User: How does a nanobody grip a site where greasy side chains lie among acidic ones, across a helix and neighbouring strands? My target is an acylphosphatase from Bacteroidota.

Target sequence: MKTIRIRVTGKVQGVFYRKTAKDRAIELGVTGWVRNEDDGSVTIEATGDPEQLINLVAWCADGPPRAIVEDVKVENIPFQDFPHFMSER

Starting nanobody, numbered sequentially: QVQLQESGGGLVQPGGSLRLSCAASGFTDSILIMRWYRQAPGEEREFVAFIIVSSGSTNYADSVKGRFTISRDNGKNTLYLQMNSLKPEDTAVYFCVAILWDSPASWGQGTQVTVSS

Folding the sequences together gives this model.
């Protein structure tokens, strides 16, 4: 189990990115959270099995149908234990 | 940092084949996922295929399943896209993309594929 931070830029807010990211994370058995940032980007912090985390990153690069993803940045961060995957406001 | 250089594009008739290459250099150990995108004039970029570096797992857009194969030569840090049964709608600039640890994703400059009789 490890924790990563994913930063997604582009046309990624107002396109159901957070809802669909949550649905995908639950399918992968990944815990964490997703939120919209003030600069228009989306941030995800996720904890899970390394292969499942990479599958989540792969999804993030596409996003939901109306998203236009320009960049995805992935960082290792210190381990955090989350009770479930949350969509934050 | 990672630099990507695509090659192998060209003009081909419908039903033909091409093999695209993407050579990666620099901090290639930082690569998590390698992807192919394509973009036709006046359209948004379209996902084509990706490969997860650690497992070799692949995924394809429905529009190319069964016709295109993504692969990777670990010894040369080269990504490939074998494109068979090409159609006019496959005409686009094809981009290689690497998703990286601790850096923004890297993009190649693109290689043109034209499918025309």
């Amino acid at each position: 189990m490890k924790t990563i931070r994913i930063r997604v830029t582009g046309k990624v807010q107002g396109v159901f990115y957070r809802k669909t990211a949550k649905d995908r994370a639950i399918e992968l058995g990944v815990t964490g959270w997703v939120r919209n940032e003030d600069d228009g980007s989306v941030t995800i912090e996720a904890t899970g099995d390394p292969e499942q985390l990479i599958n989540l990153v792969a999804w993030c690069a596409d996003g939901p149908p109306r998203a236009i993803v320009e960049d995805v940045k992935v960082e290792n961060i210190p381990f955090q234990d989350f009770p479930h995957f949350m969509s934050e406001r | 940092q990672v630099q990507l250089q695509e090659s192998g594009g060209g003009l081909v008739q419908p039903g033909g084949s091409l093999r695209l290459s993407c050579a990666a250099s620099g901090f290639t150990d930082s690569i998590l996922i390698m992807r192919w995108y394509r973009q036709a004039p006046g359209e948004e970029r379209e996902f084509v295929a990706f490969i997860i570096v650690s497992s070799g797992s692949t995924n394809y857009a429905d529009s190319v399943k069964g016709r295109f194969t993504i692969s990777r030569d670990n010894g040369k840090n080269t990504l490939y896209l074998q494109m068979n049964s090409l159609k006019p709608e496959d005409t686009a600039v094809y981009f290689c993309v690497a998703i990286l640890w601790d850096s923004p994703a890297s993009w190649g400059q693109g290689t043109q594929v034209t499918v025309s009789s």

Advisor: It has to cover nonpolar surface while accommodating charges and backbone groups. Here, the nanobody's CDR1 and CDR2 mainly meet the target's helix around I54 to D62, while CDR3 follows the strand from D71 to N76. All structures and outcomes here are computed, not measured.

User: What is the expected outcome of M34Q in the binder's CDR1?

Advisor: Binding is likely comparable to the parent sequence, meaning the best design so far. Neither methionine nor glutamine keeps steady contact with the target, which may be why the added polarity matters little. M34 stays.

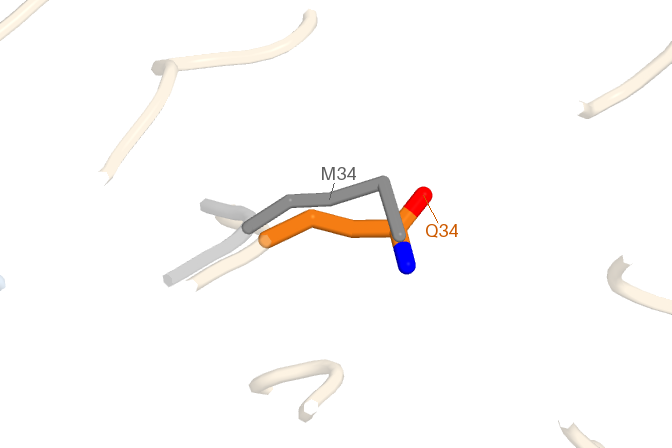
M34Q, with no target residue near enough to draw; close-ups show old side chains in gray, new ones in orange and target residues in blue. Here and below, any dashes link polar atoms that lie close in one sampled model; a bond that most other predictions lack is treated as absent in the text.

User: I only have budget for improvements. Does D102Y in CDR3 qualify?

Advisor: It doesn't; predicted binding is about flat. Both residues form a backbone-to-backbone hydrogen bond with target V74. Tyrosine replaces a like-charge encounter with target E75 by packing against it, and hydrogen-bonds to the N76 backbone. These apparent gains bring no clear benefit, so D102 stays.

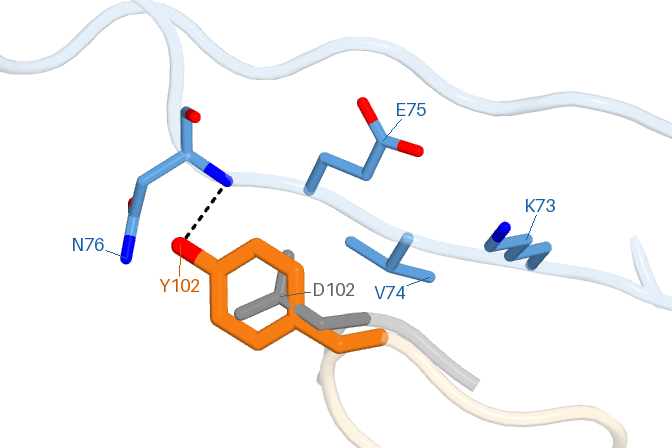
D102Y beside target K73, V74, E75 and N76.

User: Should I prioritize I99G in CDR3?

Advisor: No, predicted binding falls sharply. Isoleucine only grazes target V57, A61, V72 and V74, yet with glycine the complex cannot be placed reliably. Removing the side chain may leave a hollow or loosen the loop.

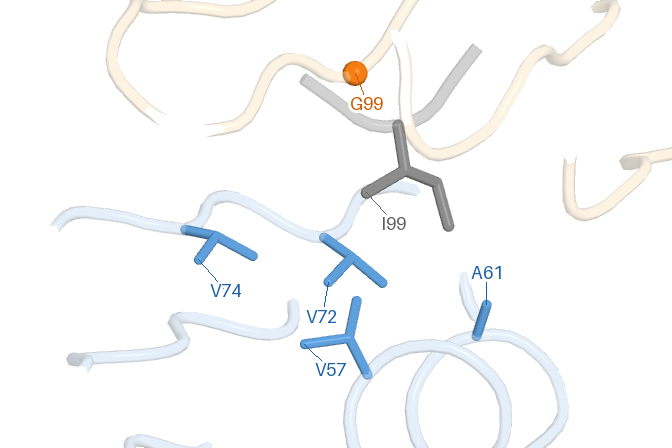
I99G with target V57, A61, V72 and V74.

User: How does L100P, next along CDR3, affect the favourability of binding?

Advisor: It drops steeply in the prediction. Leucine just brushes target V74, and the proline design has no dependable binding arrangement. Proline restricts the backbone and lacks an amide hydrogen, so it may distort the loop.

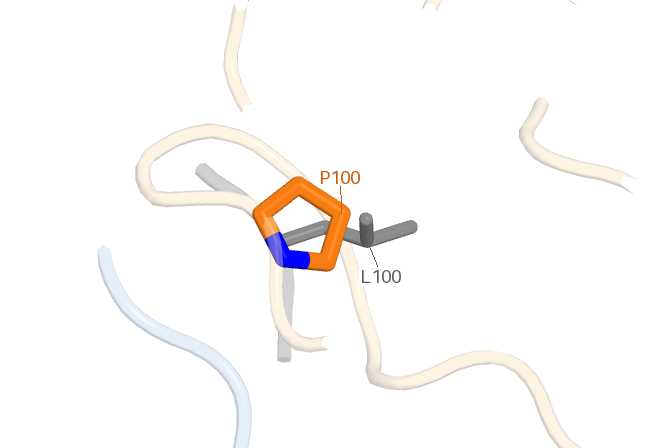
L100P laid onto the earlier design's pose, with no target residue near enough to draw.

User: Does I52V in CDR2 give the target a stronger partner?

Advisor: No, a weaker one is predicted. Both side chains rest against target I54, so the contacts alone don't explain it. Valine is one carbon smaller and may fill the space less well.

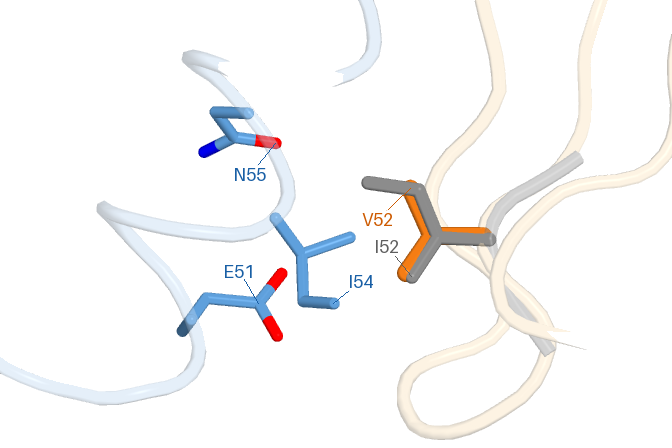
I52V near target E51, I54 and N55.

User: What is expected of S103E in CDR3?

Advisor: Binding is likely improved. Serine and glutamate both only skim target V72 and K73. Attraction to that lysine is plausible, but no salt bridge appears, so the cause is uncertain. S103E joins the parent sequence.

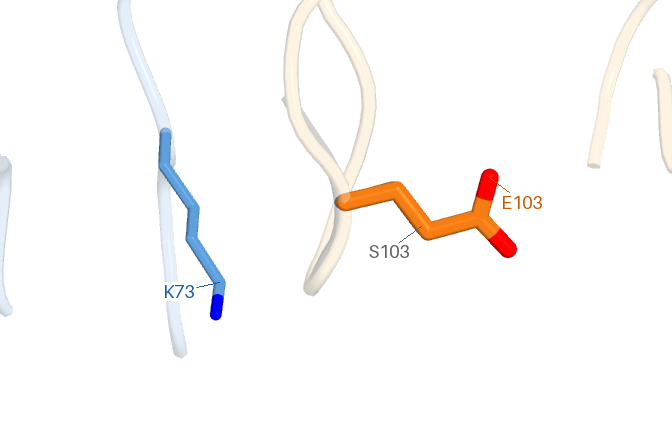
S103E beside target K73.

User: Does I99Y earn a place in my budget?

Advisor: No, predicted binding is roughly level with the new parent sequence. Tyrosine turns light touches into firm packing against target A61 and V72. Binder I52 gains contact with target E51 and binder S55 hydrogen-bonds to it, but binder R35 loses its packing against A61. These changes may offset one another, and I99 stays.

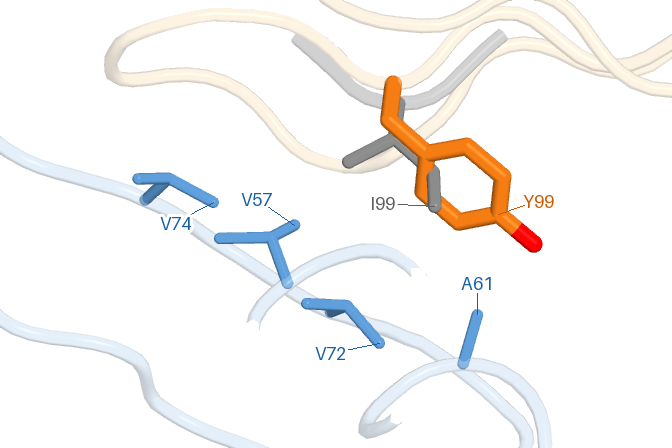
I99Y among target V57, A61, V72 and V74.

User: Should F50L in CDR2 be a priority?

Advisor: No, expected binding falls. Phenylalanine lies against target A58, which leucine scarcely reaches. Alanine projects so little that covering it probably takes the broader ring.

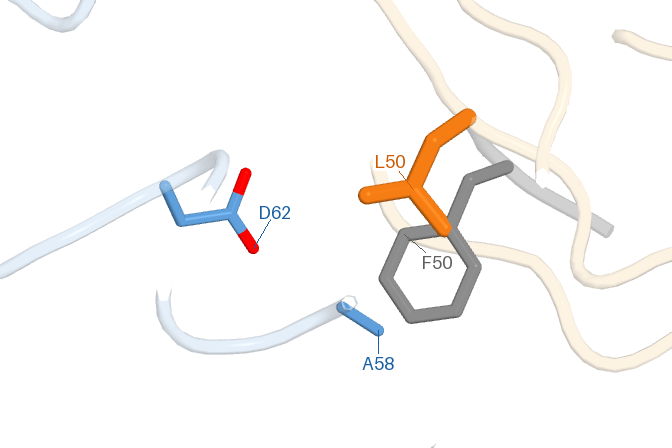
F50L with target A58 and D62.

User: What does D102R do to the favourability of binding?

Advisor: The prediction puts it far lower. Aspartate pairs with the backbone of target V74 and sits near E75, so reversing its charge looks attractive, but the arginine design yields no trustworthy pose. Since tyrosine is tolerated, neither bulk nor losing the acid is a sufficient explanation. A positive charge near target K73 might be unwelcome.

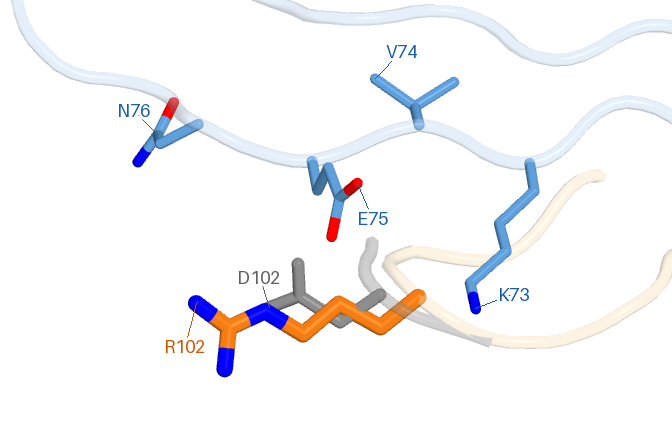
D102R beside target K73, V74, E75 and N76.

User: Does R35I in CDR1 make a stronger partner?

Advisor: No, a weaker one in the model. Arginine lies against target A61 and forms a salt bridge with D62. Isoleucine hardly meets A61 and cannot make the bridge. Binder D102 also no longer sits near target E75, but any relief seems insufficient.

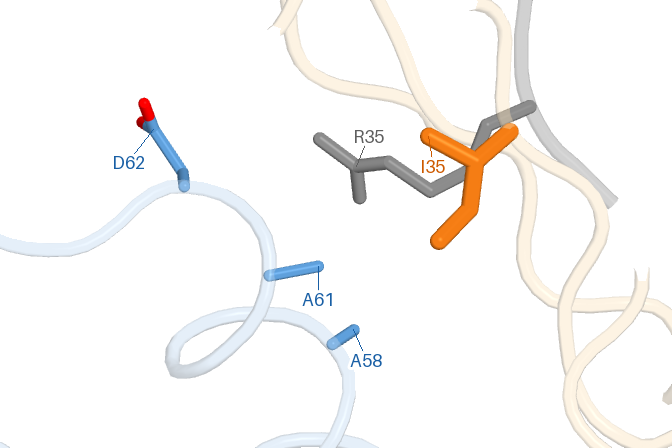
R35I facing target A58, A61 and D62.

User: What is expected of I99G now that the parent sequence carries S103E?

Advisor: Binding is again likely to be severely impaired. Isoleucine's light contacts with target V57, A61, V72 and V74 give way to an unresolved complex. E103 does not compensate, which suggests position 99 needs a substantial side chain.

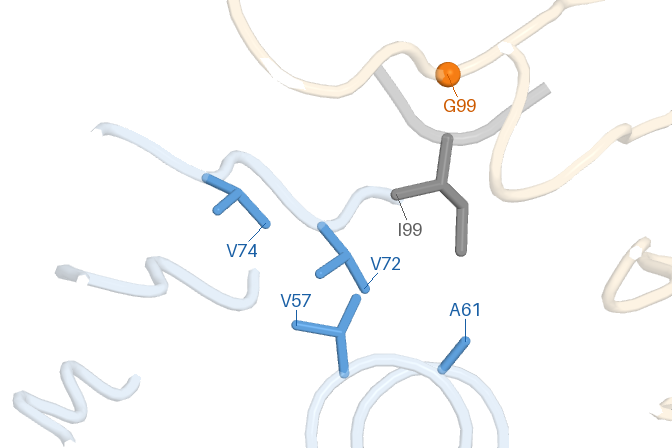
I99G in the S103E background, with target V57, A61, V72 and V74.

User: Is S54K in the binder's CDR2 worth paying for?

Advisor: It isn't; predicted binding goes down. Neither serine nor lysine holds a steady target contact, although acidic E51 on the target is nearby. The contacts leave this loss unexplained.

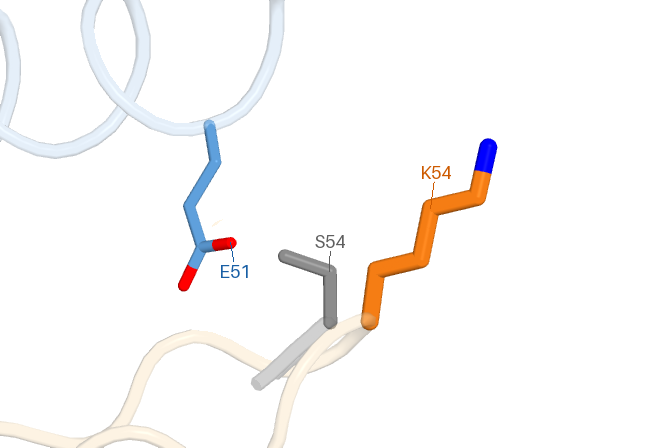
S54K near target E51.

User: Should I prioritize R35N?

Advisor: No, computed binding falls. Asparagine loses the salt bridge to target D62 and only grazes A61, while binder D102 again ends up away from target E75. With both polar and nonpolar replacements faring worse, arginine's reach and charge probably matter.

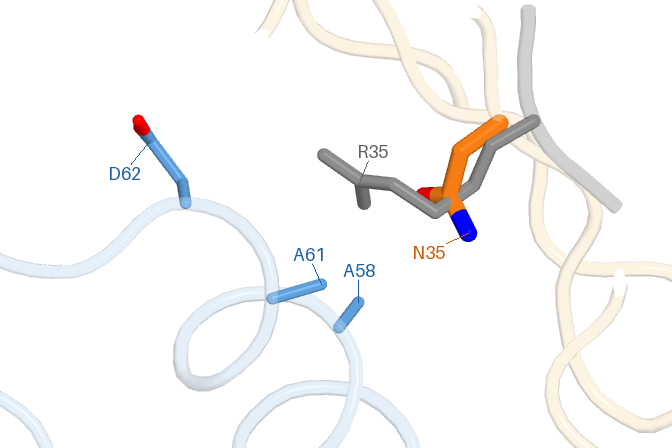
R35N facing target A58, A61 and D62.

User: How does A105K in CDR3 affect the favourability of binding?

Advisor: It is predicted to go down. Lysine keeps alanine's backbone hydrogen bond to target D71, lies against that residue and adds a hydrogen bond to the E70 backbone. However, binder Y37 loses its hydrogen bond to the backbone of target A61, and binder D102 parts from target E75. The binder may shift unfavourably to accommodate lysine.

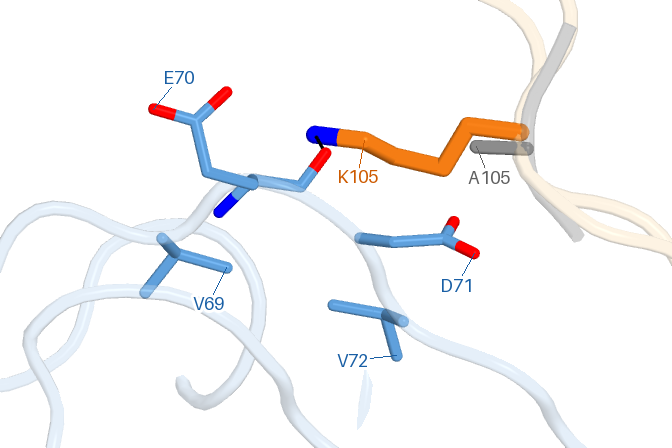
A105K along target V69, E70, D71 and V72.

User: Does A105L give the target a stronger partner?

Advisor: Yes, a much stronger one is predicted. Leucine retains the backbone hydrogen bond to target D71 and adds side-chain packing there, while binder I99 settles against target V57. Binder D102 parts from target E75 here too. Since lysine shares that change and the D71 packing, neither explains the gain alone. A compact, uncharged side chain may seat CDR3 better. A105L joins the parent sequence.

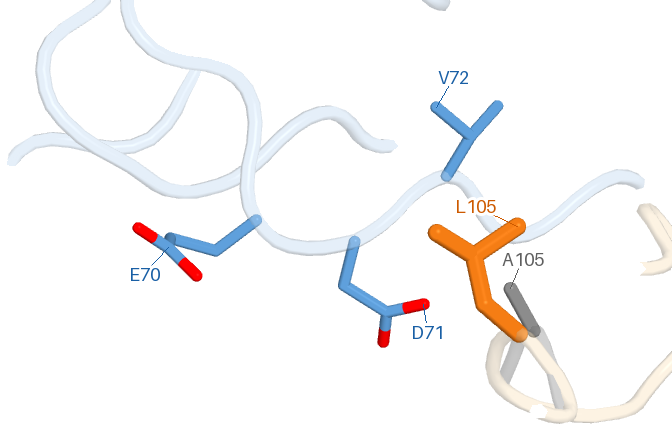
A105L along target E70, D71 and V72.

User: What is the expected outcome of I52F?

Advisor: Binding is likely far poorer. Isoleucine fits against target I54, whereas phenylalanine leaves the complex without a credible pose. The ring may crowd the helix; together with the valine result, this suggests a narrow size preference.

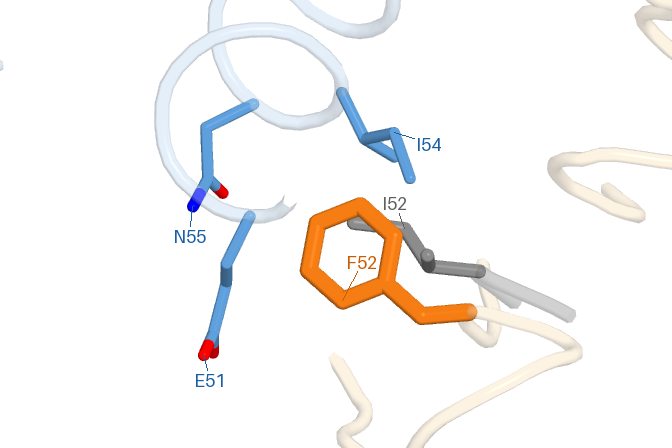
I52F near target E51, I54 and N55.

User: Which design is best overall, and what does this target want?

Advisor: The best carries S103E and A105L, and is predicted to bind far better than the start, with a confidently modelled interface.

Final sequence: QVQLQESGGGLVQPGGSLRLSCAASGFTDSILIMRWYRQAPGEEREFVAFIIVSSGSTNYADSVKGRFTISRDNGKNTLYLQMNSLKPEDTAVYFCVAILWDEPLSWGQGTQVTVSS

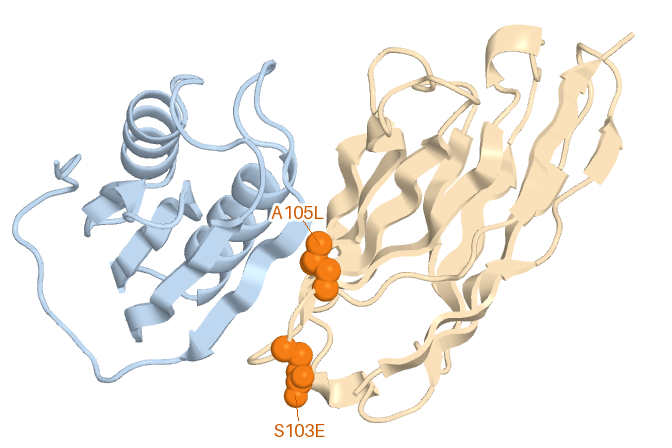
The final complex, with the target in pale blue, the binder in pale orange and the side chains that differ from the start as orange spheres.

Against the target's helix, the predictions favor well-fitted nonpolar side chains: isoleucine at binder position 52 for I54, phenylalanine at 50 for A58, and isoleucine or tyrosine at 99. They also favor arginine at 35, bridging to target D62. Binder L32 and I33 add nonpolar cover, and framework R45 bridges to target E70, though these positions go untested.

Along the strand, they favor keeping the backbone hydrogen bonds from binder 102 to target V74 and from binder 105 to target D71, with aspartate or tyrosine at 102, glutamate at 103 and leucine at 105. Binder W101, also untested, spans target I4, V74, E75 and N76.

They disfavor glycine at binder position 99, proline at 100, resizing 52, shrinking 50 and replacing R35. Despite the site's acidic residues, new positive charges at binder positions 54, 102 and 105 all lower predicted binding, so a nearby acid alone is a poor reason to add one.